How does a binder hold a surface where acidic side chains crowd around a small hydrophobic patch? Carboxylates are costly to strip of water, so covering the nonpolar part means accommodating its charged neighbours too. That was the problem posed by UPF0235 protein BRD15_06970, from Halobacteriales.

The target sequence was: MATGDPEDALTESGNETLVKFDVTPGAAETRVPSGFNEWRNRFEARLSEPAQDGRANAELTDELSELFGTSVRLAQGRSSSKKTVAVSASFESVLDGLVNALDSN

The starting nanobody was: EVQLVESGGGLVQAGGSLRLSCAASGFKVRYYRIGWYRQAPGKQRVVVASITRGGSTDYANSVKGRFTISRDNAKNTVYLQMNSLKPEDTAVYYCARPSLSPDTGIISWGQGTQVTVSS

A model of the two together, with the target as the first chain:
Amino acid sequence: MATGDPEDALTESGNETLVKFDVTPGAAETRVPSGFNEWRNRFEARLSEPAQDGRANAELTDELSELFGTSVRLAQGRSSSKKTVAVSASFESVLDGLVNALDSN
Amino acid sequence: EVQLVESGGGLVQAGGSLRLSCAASGFKVRYYRIGWYRQAPGKQRVVVASITRGGSTDYANSVKGRFTISRDNAKNTVYLQMNSLKPEDTAVYYCARPSLSPDTGIISWGQGTQVTVSS
Repeated sequence: MATGDPEDALTESGNETLVKFDVTPGAAETRVPSGFNEWRNRFEARLSEPAQDGRANAELTDELSELFGTSVRLAQGRSSSKKTVAVSASFESVLDGLVNALDSN
Repeated sequence: EVQLVESGGGLVQAGGSLRLSCAASGFKVRYYRIGWYRQAPGKQRVVVASITRGGSTDYANSVKGRFTISRDNAKNTVYLQMNSLKPEDTAVYYCARPSLSPDTGIISWGQGTQVTVSS
């Protein structure tokens, strides 16, 4: 089975970079990103907030906005563990930021 | 499919040097903490050196100052320069790649290369 690299979770879209995530809500502690799944080509995130009422979604975008220092919105997956976020930053800036955050874990 | 292939082992006199290579395919080494490990006869496999994505290195006390890990992202290869070799460095040397998913983490191993240091 072919595997991917972290860059395969990212797509350029205008002035934004889209990032595919696989999210675990209701975790014991928040970690964003918490990993990268090479078979699904998604970054992973652990969120302490529950899935209900958009709380995990808000936590995800808030954590990523803090990580990148720019606006982040949920583009797809409001009701799914498989989410896509849009980051108002360049492809290389987003990729480096996510991969560097994995190293500090 | 992920593969790591070690090379550069052999027989060397004590005090000598060898340079090991770990050629990776199926993934880019730039994204991973890559490690060199060794297994002496009758012993468990132990970490010798590692290098992070950012280039930070770490070494077992028994090899500090004698071994240097490095990485060439363009060649997708990780190296172990081994100087001032001692008979106790005799082992099969493996490179290894961790998973970037800690929950499903499976370490990927090479097949190993034999290093034999004679007195």

All structures here were predicted, and every outcome came from scoring their interfaces rather than from measurement. Residues are numbered sequentially along each chain, not by an antibody scheme.

In the starting model, the binder's CDR1 placed Lys28 and Tyr31 against target Asp5 and Glu7. Its CDR2 extended Arg53 to a target helix, and its CDR3 rested Leu100 on target Pro6 and Phe36.

The first mutant changed the binder's phenylalanine 27 to lysine and aspartate 103 to tyrosine, and it ranked far worse. Phe27 had only grazed target Asp5, while binder Asp103 had formed a salt bridge with target Arg46. The mutant could not be placed reliably, and neither mutation could be blamed alone.

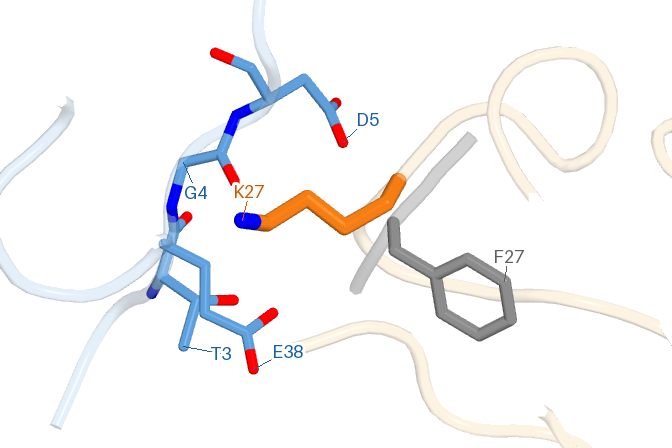
Phenylalanine 27 to lysine is overlaid on the earlier pose near target Asp5 and Glu38, with the old side chain gray, the new one orange and target residues blue. The close-ups each come from a single predicted structure, whose polar contacts are dashed; the text goes by what most predictions agree on, which may be fewer bonds.

With leucine 100 to tryptophan, predicted affinity fell sharply. The leucine had lain against target Pro6 and Phe36, pairing its backbone with that of Phe36. No credible complex emerged, perhaps because the indole was too bulky.

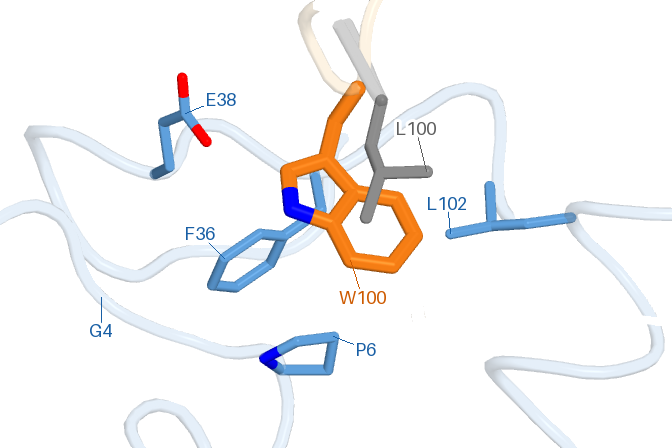
Leucine 100 to tryptophan is shown among target Pro6, Phe36 and Leu102.

Glycine 54 to asparagine with serine 56 to isoleucine left the ranking about level. In CDR2, position 54 only brushed the target helix before and after, and position 56 made no lasting contact. Binder Ile106 gained packing on target Trp39, but the mutations were not kept.

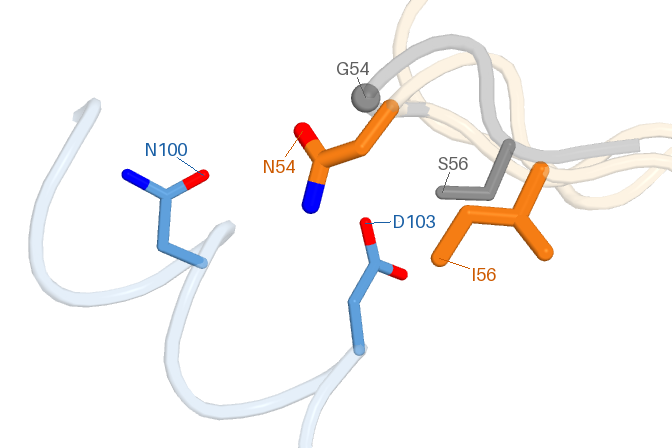
Glycine 54 to asparagine and serine 56 to isoleucine appear with target Asn100 and Asp103.

Serine 101 to asparagine with aspartate 103 to serine was far inferior by the score. The original CDR3 residues had supplied a hydrogen bond to target Glu44 and the salt bridge to target Arg46. Without a dependable model of the mutant, their roles could not be separated.

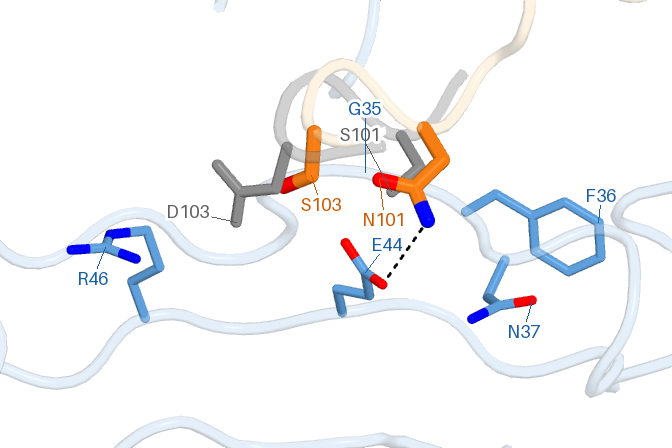
Serine 101 to asparagine and aspartate 103 to serine appear with target Glu44 and Arg46.

Phenylalanine 27 to glycine with isoleucine 34 to methionine ranked better and became the working design. Neither CDR1 position engaged the target much, before or after. Elsewhere, binder Tyr32 and Ser99 gained hydrogen bonds to target Glu38, while binder Arg97 and Asp103 lost their salt bridges. The benefit seemed indirect, possibly a resettling of the loops.

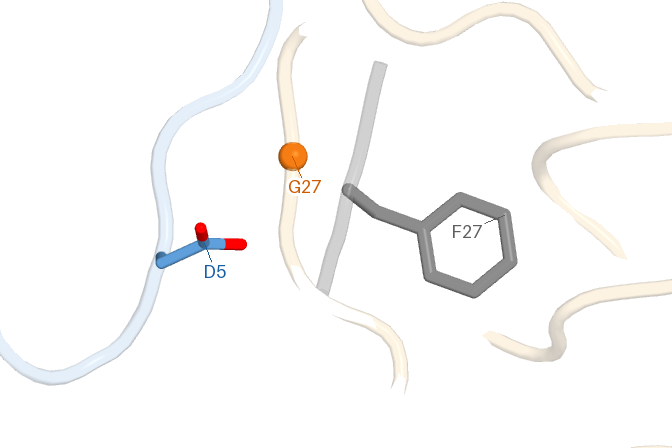
Phenylalanine 27 to glycine is shown beside target Asp5.

On that background, glycine 27 to histidine with lysine 28 to histidine was predicted to bind much more weakly. His27 remained marginal, and His28 hydrogen-bonded to target Asp5 but lacked the lysine's packing and salt bridge with target Glu7. A shorter, mostly neutral side chain was plausibly a poor partner for that carboxylate.

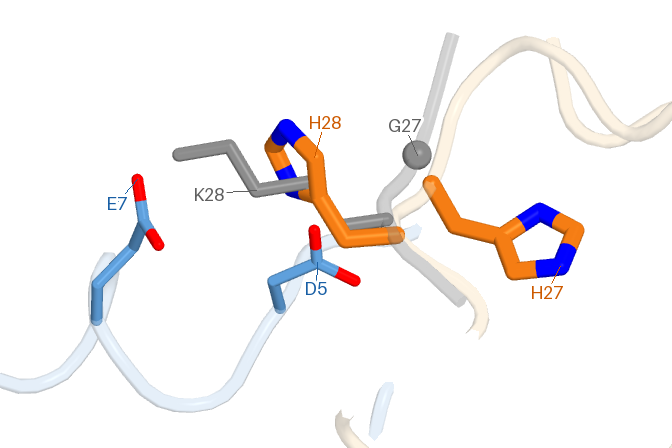
Glycine 27 to histidine and lysine 28 to histidine appear with target Asp5 and Glu7.

Lysine 28 to arginine ranked about the same, and lysine stayed. Arginine preserved both the backbone hydrogen bond to target Asp5 and the salt bridge to Glu7, suggesting that positive charge mattered more than exact shape.

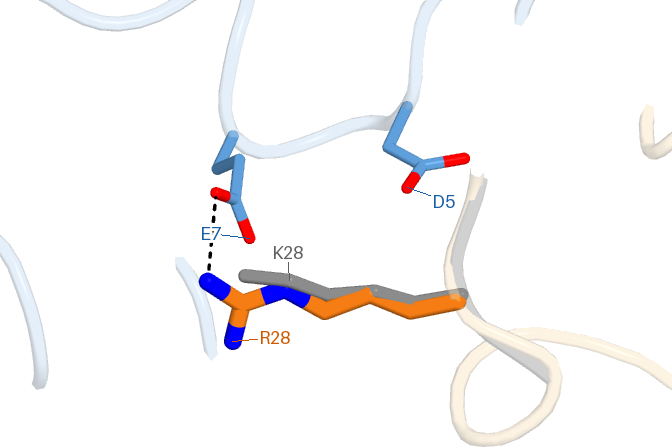
Lysine 28 to arginine is shown with target Asp5 and Glu7.

Predicted affinity rose with proline 98 to valine and aspartate 103 to threonine, and both were carried forward. Pro98 had skimmed target Glu38, binder Asp103 was already disengaged, and neither replacement held a steady contact. Binder Tyr32 switched a hydrogen bond from target Glu38 to Asp5, where binder Lys28 also regained packing. The contacts offered no direct explanation for the gain.

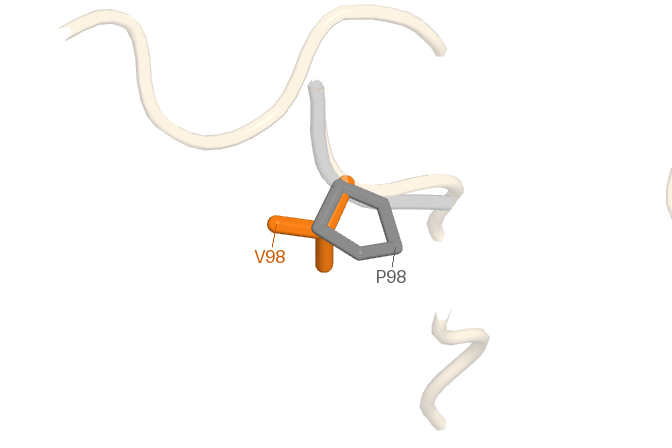
Proline 98 to valine is shown with no target residue near enough to draw.

Leucine 100 to arginine with proline 102 to glutamine ranked far worse. Binder Pro102 had been peripheral, but Leu100 now nestled against target Pro6, Phe36 and Leu102. A charge probably suited that greasy patch badly, although the paired mutant gave no trustworthy structure to check.

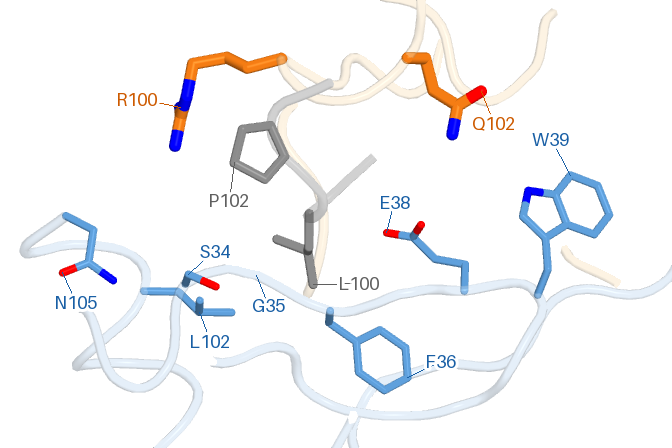
Leucine 100 to arginine and proline 102 to glutamine are overlaid on the earlier pose near target Ser34, Phe36 and Leu102.

Changing arginine 53 to glycine and serine 99 to glycine sent predicted affinity steeply down. Arg53 had leaned on target Val99, hydrogen-bonded to Asn100 and paired with the target's Asp103, while Ser99 had bonded to target Glu38. With both side chains gone, the binder's placement became uncertain.

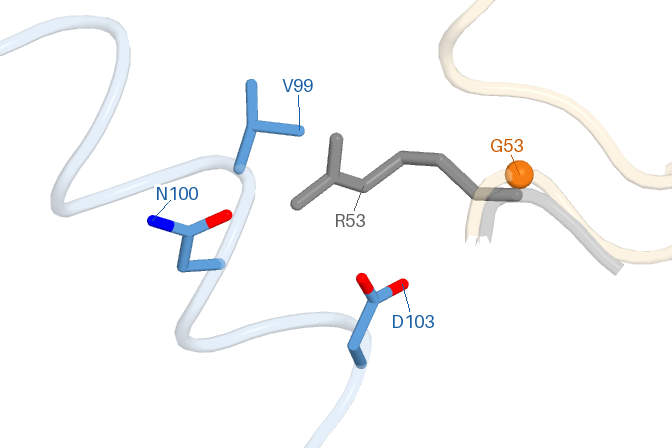
Arginine 53 to glycine is overlaid on the earlier pose beside target Val99, Asn100 and Asp103.

Arginine 97 to leucine with leucine 100 to phenylalanine was greatly inferior by the score, and yielded no convincing pose. Leucine could not reproduce Arg97's hydrogen bond to target Thr3 or its salt bridge to Asp5. The ring at 100 may also have crowded the hydrophobic patch, as suspected for tryptophan.

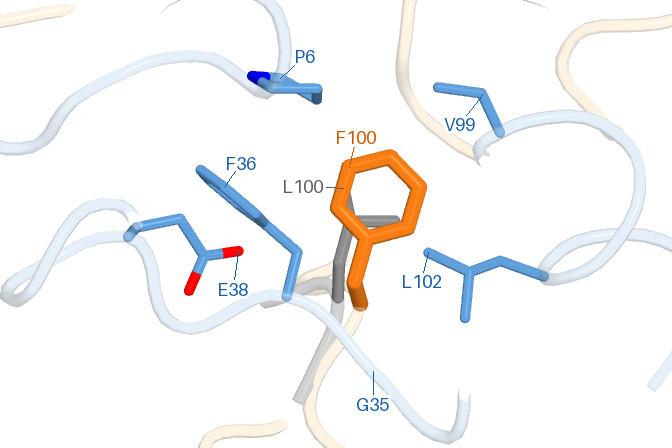
Leucine 100 to phenylalanine is shown among target Pro6, Phe36 and Leu102.

Glycine 27 to phenylalanine was predicted to bind more tightly and entered the working design. The restored ring still only grazed target Asp5, so it may have acted by supporting CDR1. Binder Val2 gained a backbone hydrogen bond with target Met1, and binder Lys28 and Pro102 settled against target Glu7 and Ser34, respectively. This hinted that Met34 had driven the earlier gain, though the background had since changed.

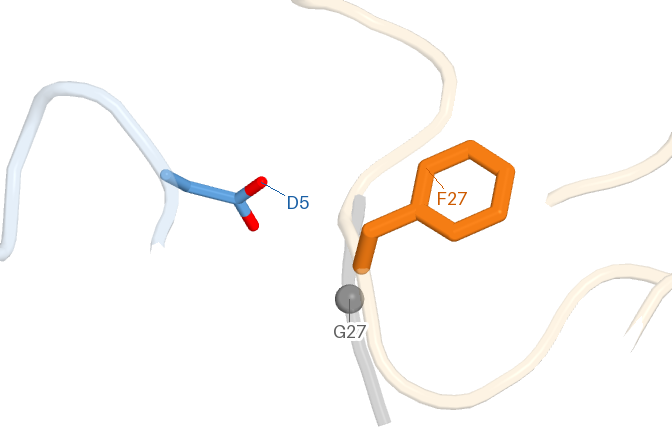
Glycine 27 to phenylalanine is shown beside target Asp5.

Proline 102 to histidine ranked worse. The histidine made a backbone hydrogen bond to target Glu44 and lay against Arg46, but the proline's packing on target Ser34 disappeared, as did binder Val2's bond to target Met1. The new contacts apparently did not repay those losses.

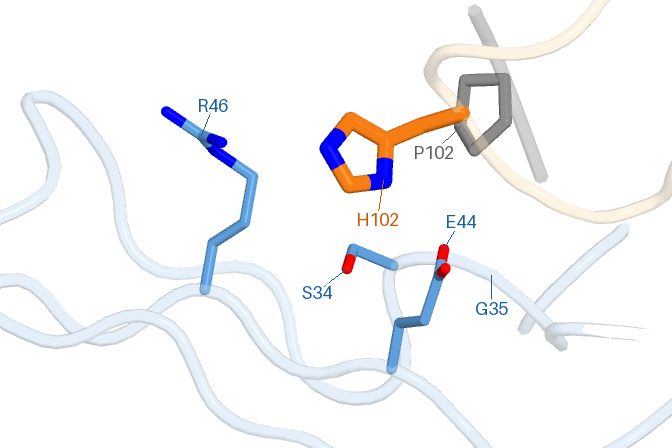
Proline 102 to histidine appears with target Ser34, Glu44 and Arg46.

For tyrosine 32 to asparagine with serine 99 to lysine, the prediction was much weaker binding. Tyr32 had hydrogen-bonded to target Gly4 and Asp5, and both original residues had contacted target Glu38. No reliable pose resulted; asparagine may have been too short, or lysine too long despite its complementary charge.

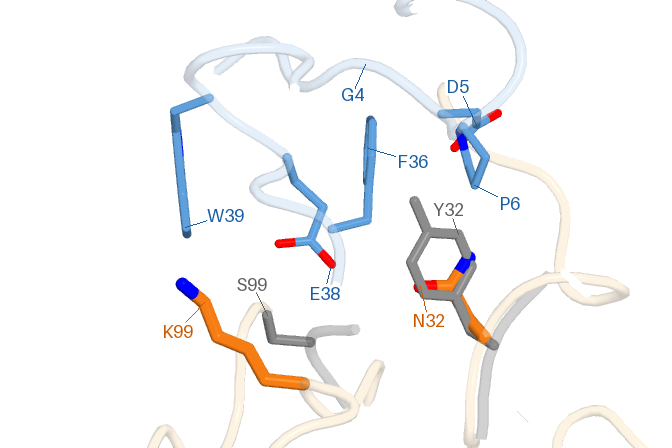
Tyrosine 32 to asparagine and serine 99 to lysine are overlaid on the earlier pose near target Gly4, Asp5 and Glu38.

Glycine 26 to tyrosine with phenylalanine 27 to arginine ranked far worse. Tyr26 found no steady partner, whereas Arg27 bonded to the backbone of target Thr3 and formed a salt bridge with Asp8. However, binder Val2 lost its bond to target Met1, and binder Lys28 and Tyr31 lost packing on target Glu7, suggesting a costly rearrangement around CDR1.

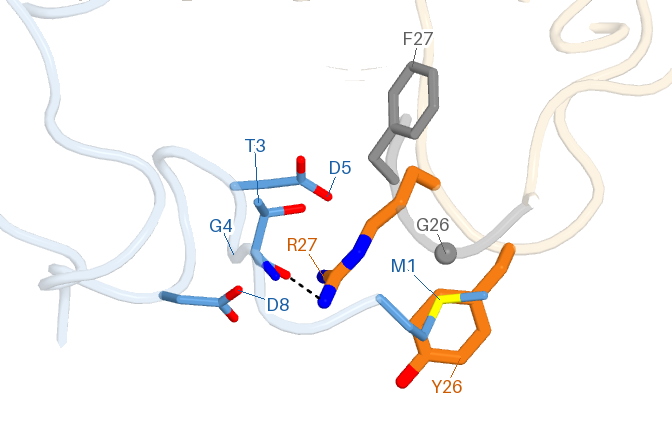
Glycine 26 to tyrosine and phenylalanine 27 to arginine appear with target Thr3, Asp5 and Asp8.

Predicted affinity fell a long way with arginine 97 to glycine and isoleucine 107 to threonine. Glycine gave up the hydrogen bond to target Thr3. Ile107 had covered target Glu38 and Trp39, whereas the smaller, polar threonine scarcely reached Glu38. Either loss could have mattered.

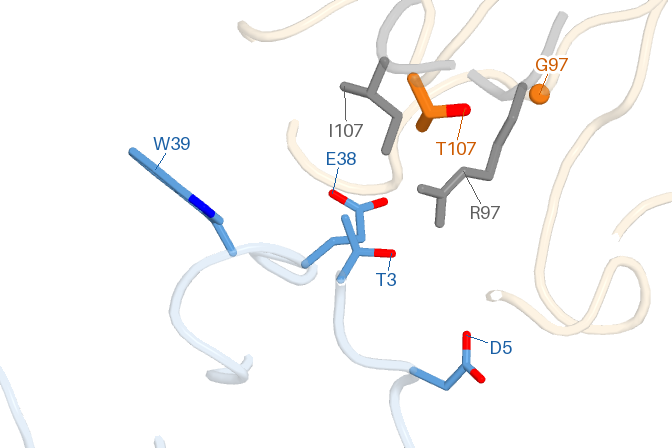
Arginine 97 to glycine and isoleucine 107 to threonine appear with target Thr3, Glu38 and Trp39.

Tyrosine 32 to phenylalanine was far inferior by the score. Without the hydroxyl, the hydrogen bonds to target Gly4 and Asp5 vanished, the pose shifted, and the ring moved from target Glu38 to Val99. That hydroxyl appeared to help hold the binder in register.

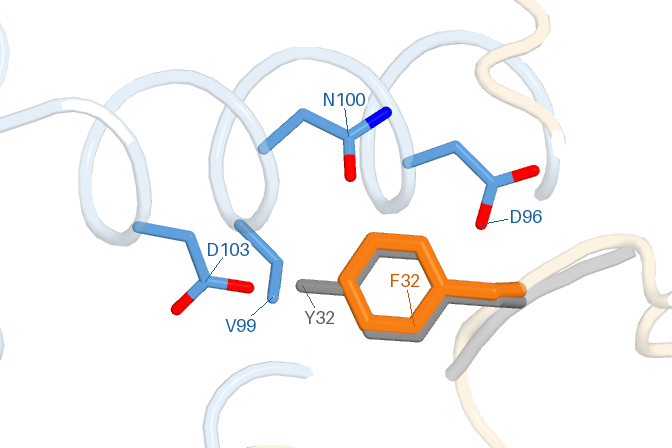
Tyrosine 32 to phenylalanine is shown near target Val99 and Asn100, with the old binder overlaid on the new pose.

Serine 99 to arginine was predicted to bind far more weakly. Serine had hydrogen-bonded to target Glu38, and although arginine could in principle pair with that acid, no well-defined complex emerged. There was probably too little room.

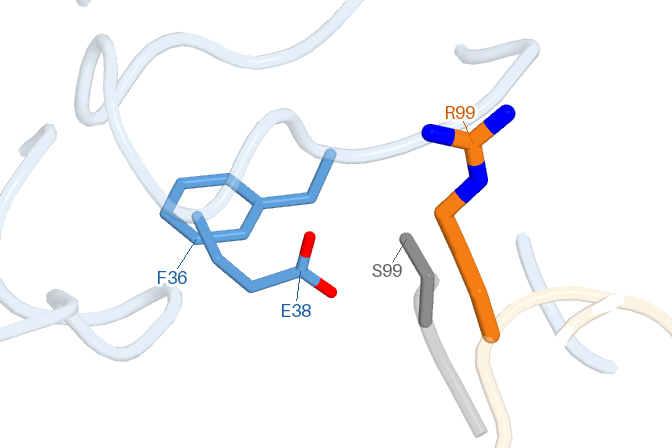
Serine 99 to arginine is overlaid on the earlier pose beside target Phe36 and Glu38.

Serine 56 to isoleucine with serine 99 to glycine ranked far worse, leaving the pose unresolved. Ser56 had no steady contact, and isoleucine had been tolerated there in an earlier pair. Suspicion therefore fell on the loss of Ser99's hydrogen bond to target Glu38, or on glycine's added flexibility.

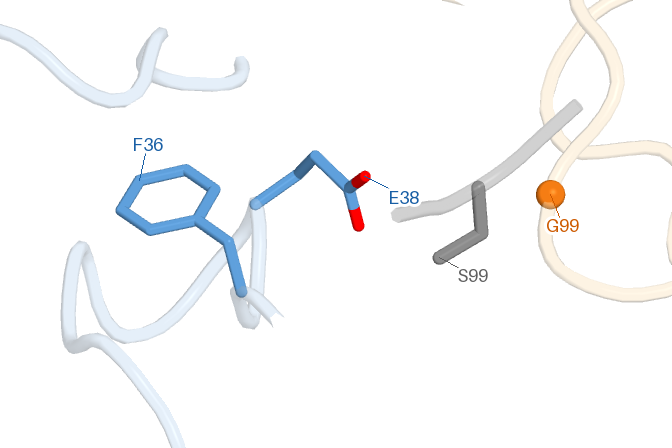
Serine 99 to glycine is overlaid on the earlier pose beside target Phe36 and Glu38.

The best design overall carried isoleucine 34 to methionine, proline 98 to valine and aspartate 103 to threonine, with Phe27 restored. It ranked far better than the start, and its interface was predicted with confidence.

Its sequence was: EVQLVESGGGLVQAGGSLRLSCAASGFKVRYYRMGWYRQAPGKQRVVVASITRGGSTDYANSVKGRFTISRDNAKNTVYLQMNSLKPEDTAVYYCARVSLSPTTGIISWGQGTQVTVSS

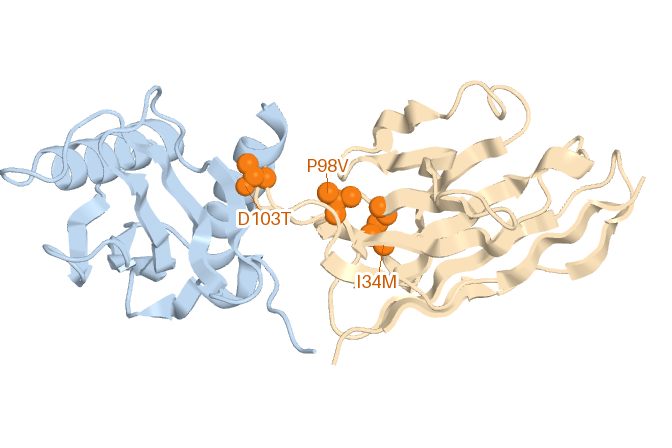
The whole complex is shown with the target pale blue, the binder pale orange and side chains that differ from the start as orange spheres.

So what did this target want? The predictions favored a medium-sized aliphatic residue, Leu100, on the hydrophobic patch, with the backbone of binder positions 100 and 101 paired to target Phe36. Around it they favored well-fitted partners for the acids: lysine or arginine at 28 for target Glu7, tyrosine at 32 for target Asp5, and a small serine at 99 for target Glu38. Binder Tyr31, Arg53, Arg97, Ser101 and Ile107 also carried the interface, though none was tested alone, while Phe27 and Pro102 were preferred at its edges.

The predictions argued against aromatic bulk at 100, long cations or glycine at 99, and removing the hydroxyl at 32. Added positive charge was no shortcut on this acidic surface. The favored mutations lay at positions with little direct contact and left the main interface side chains intact.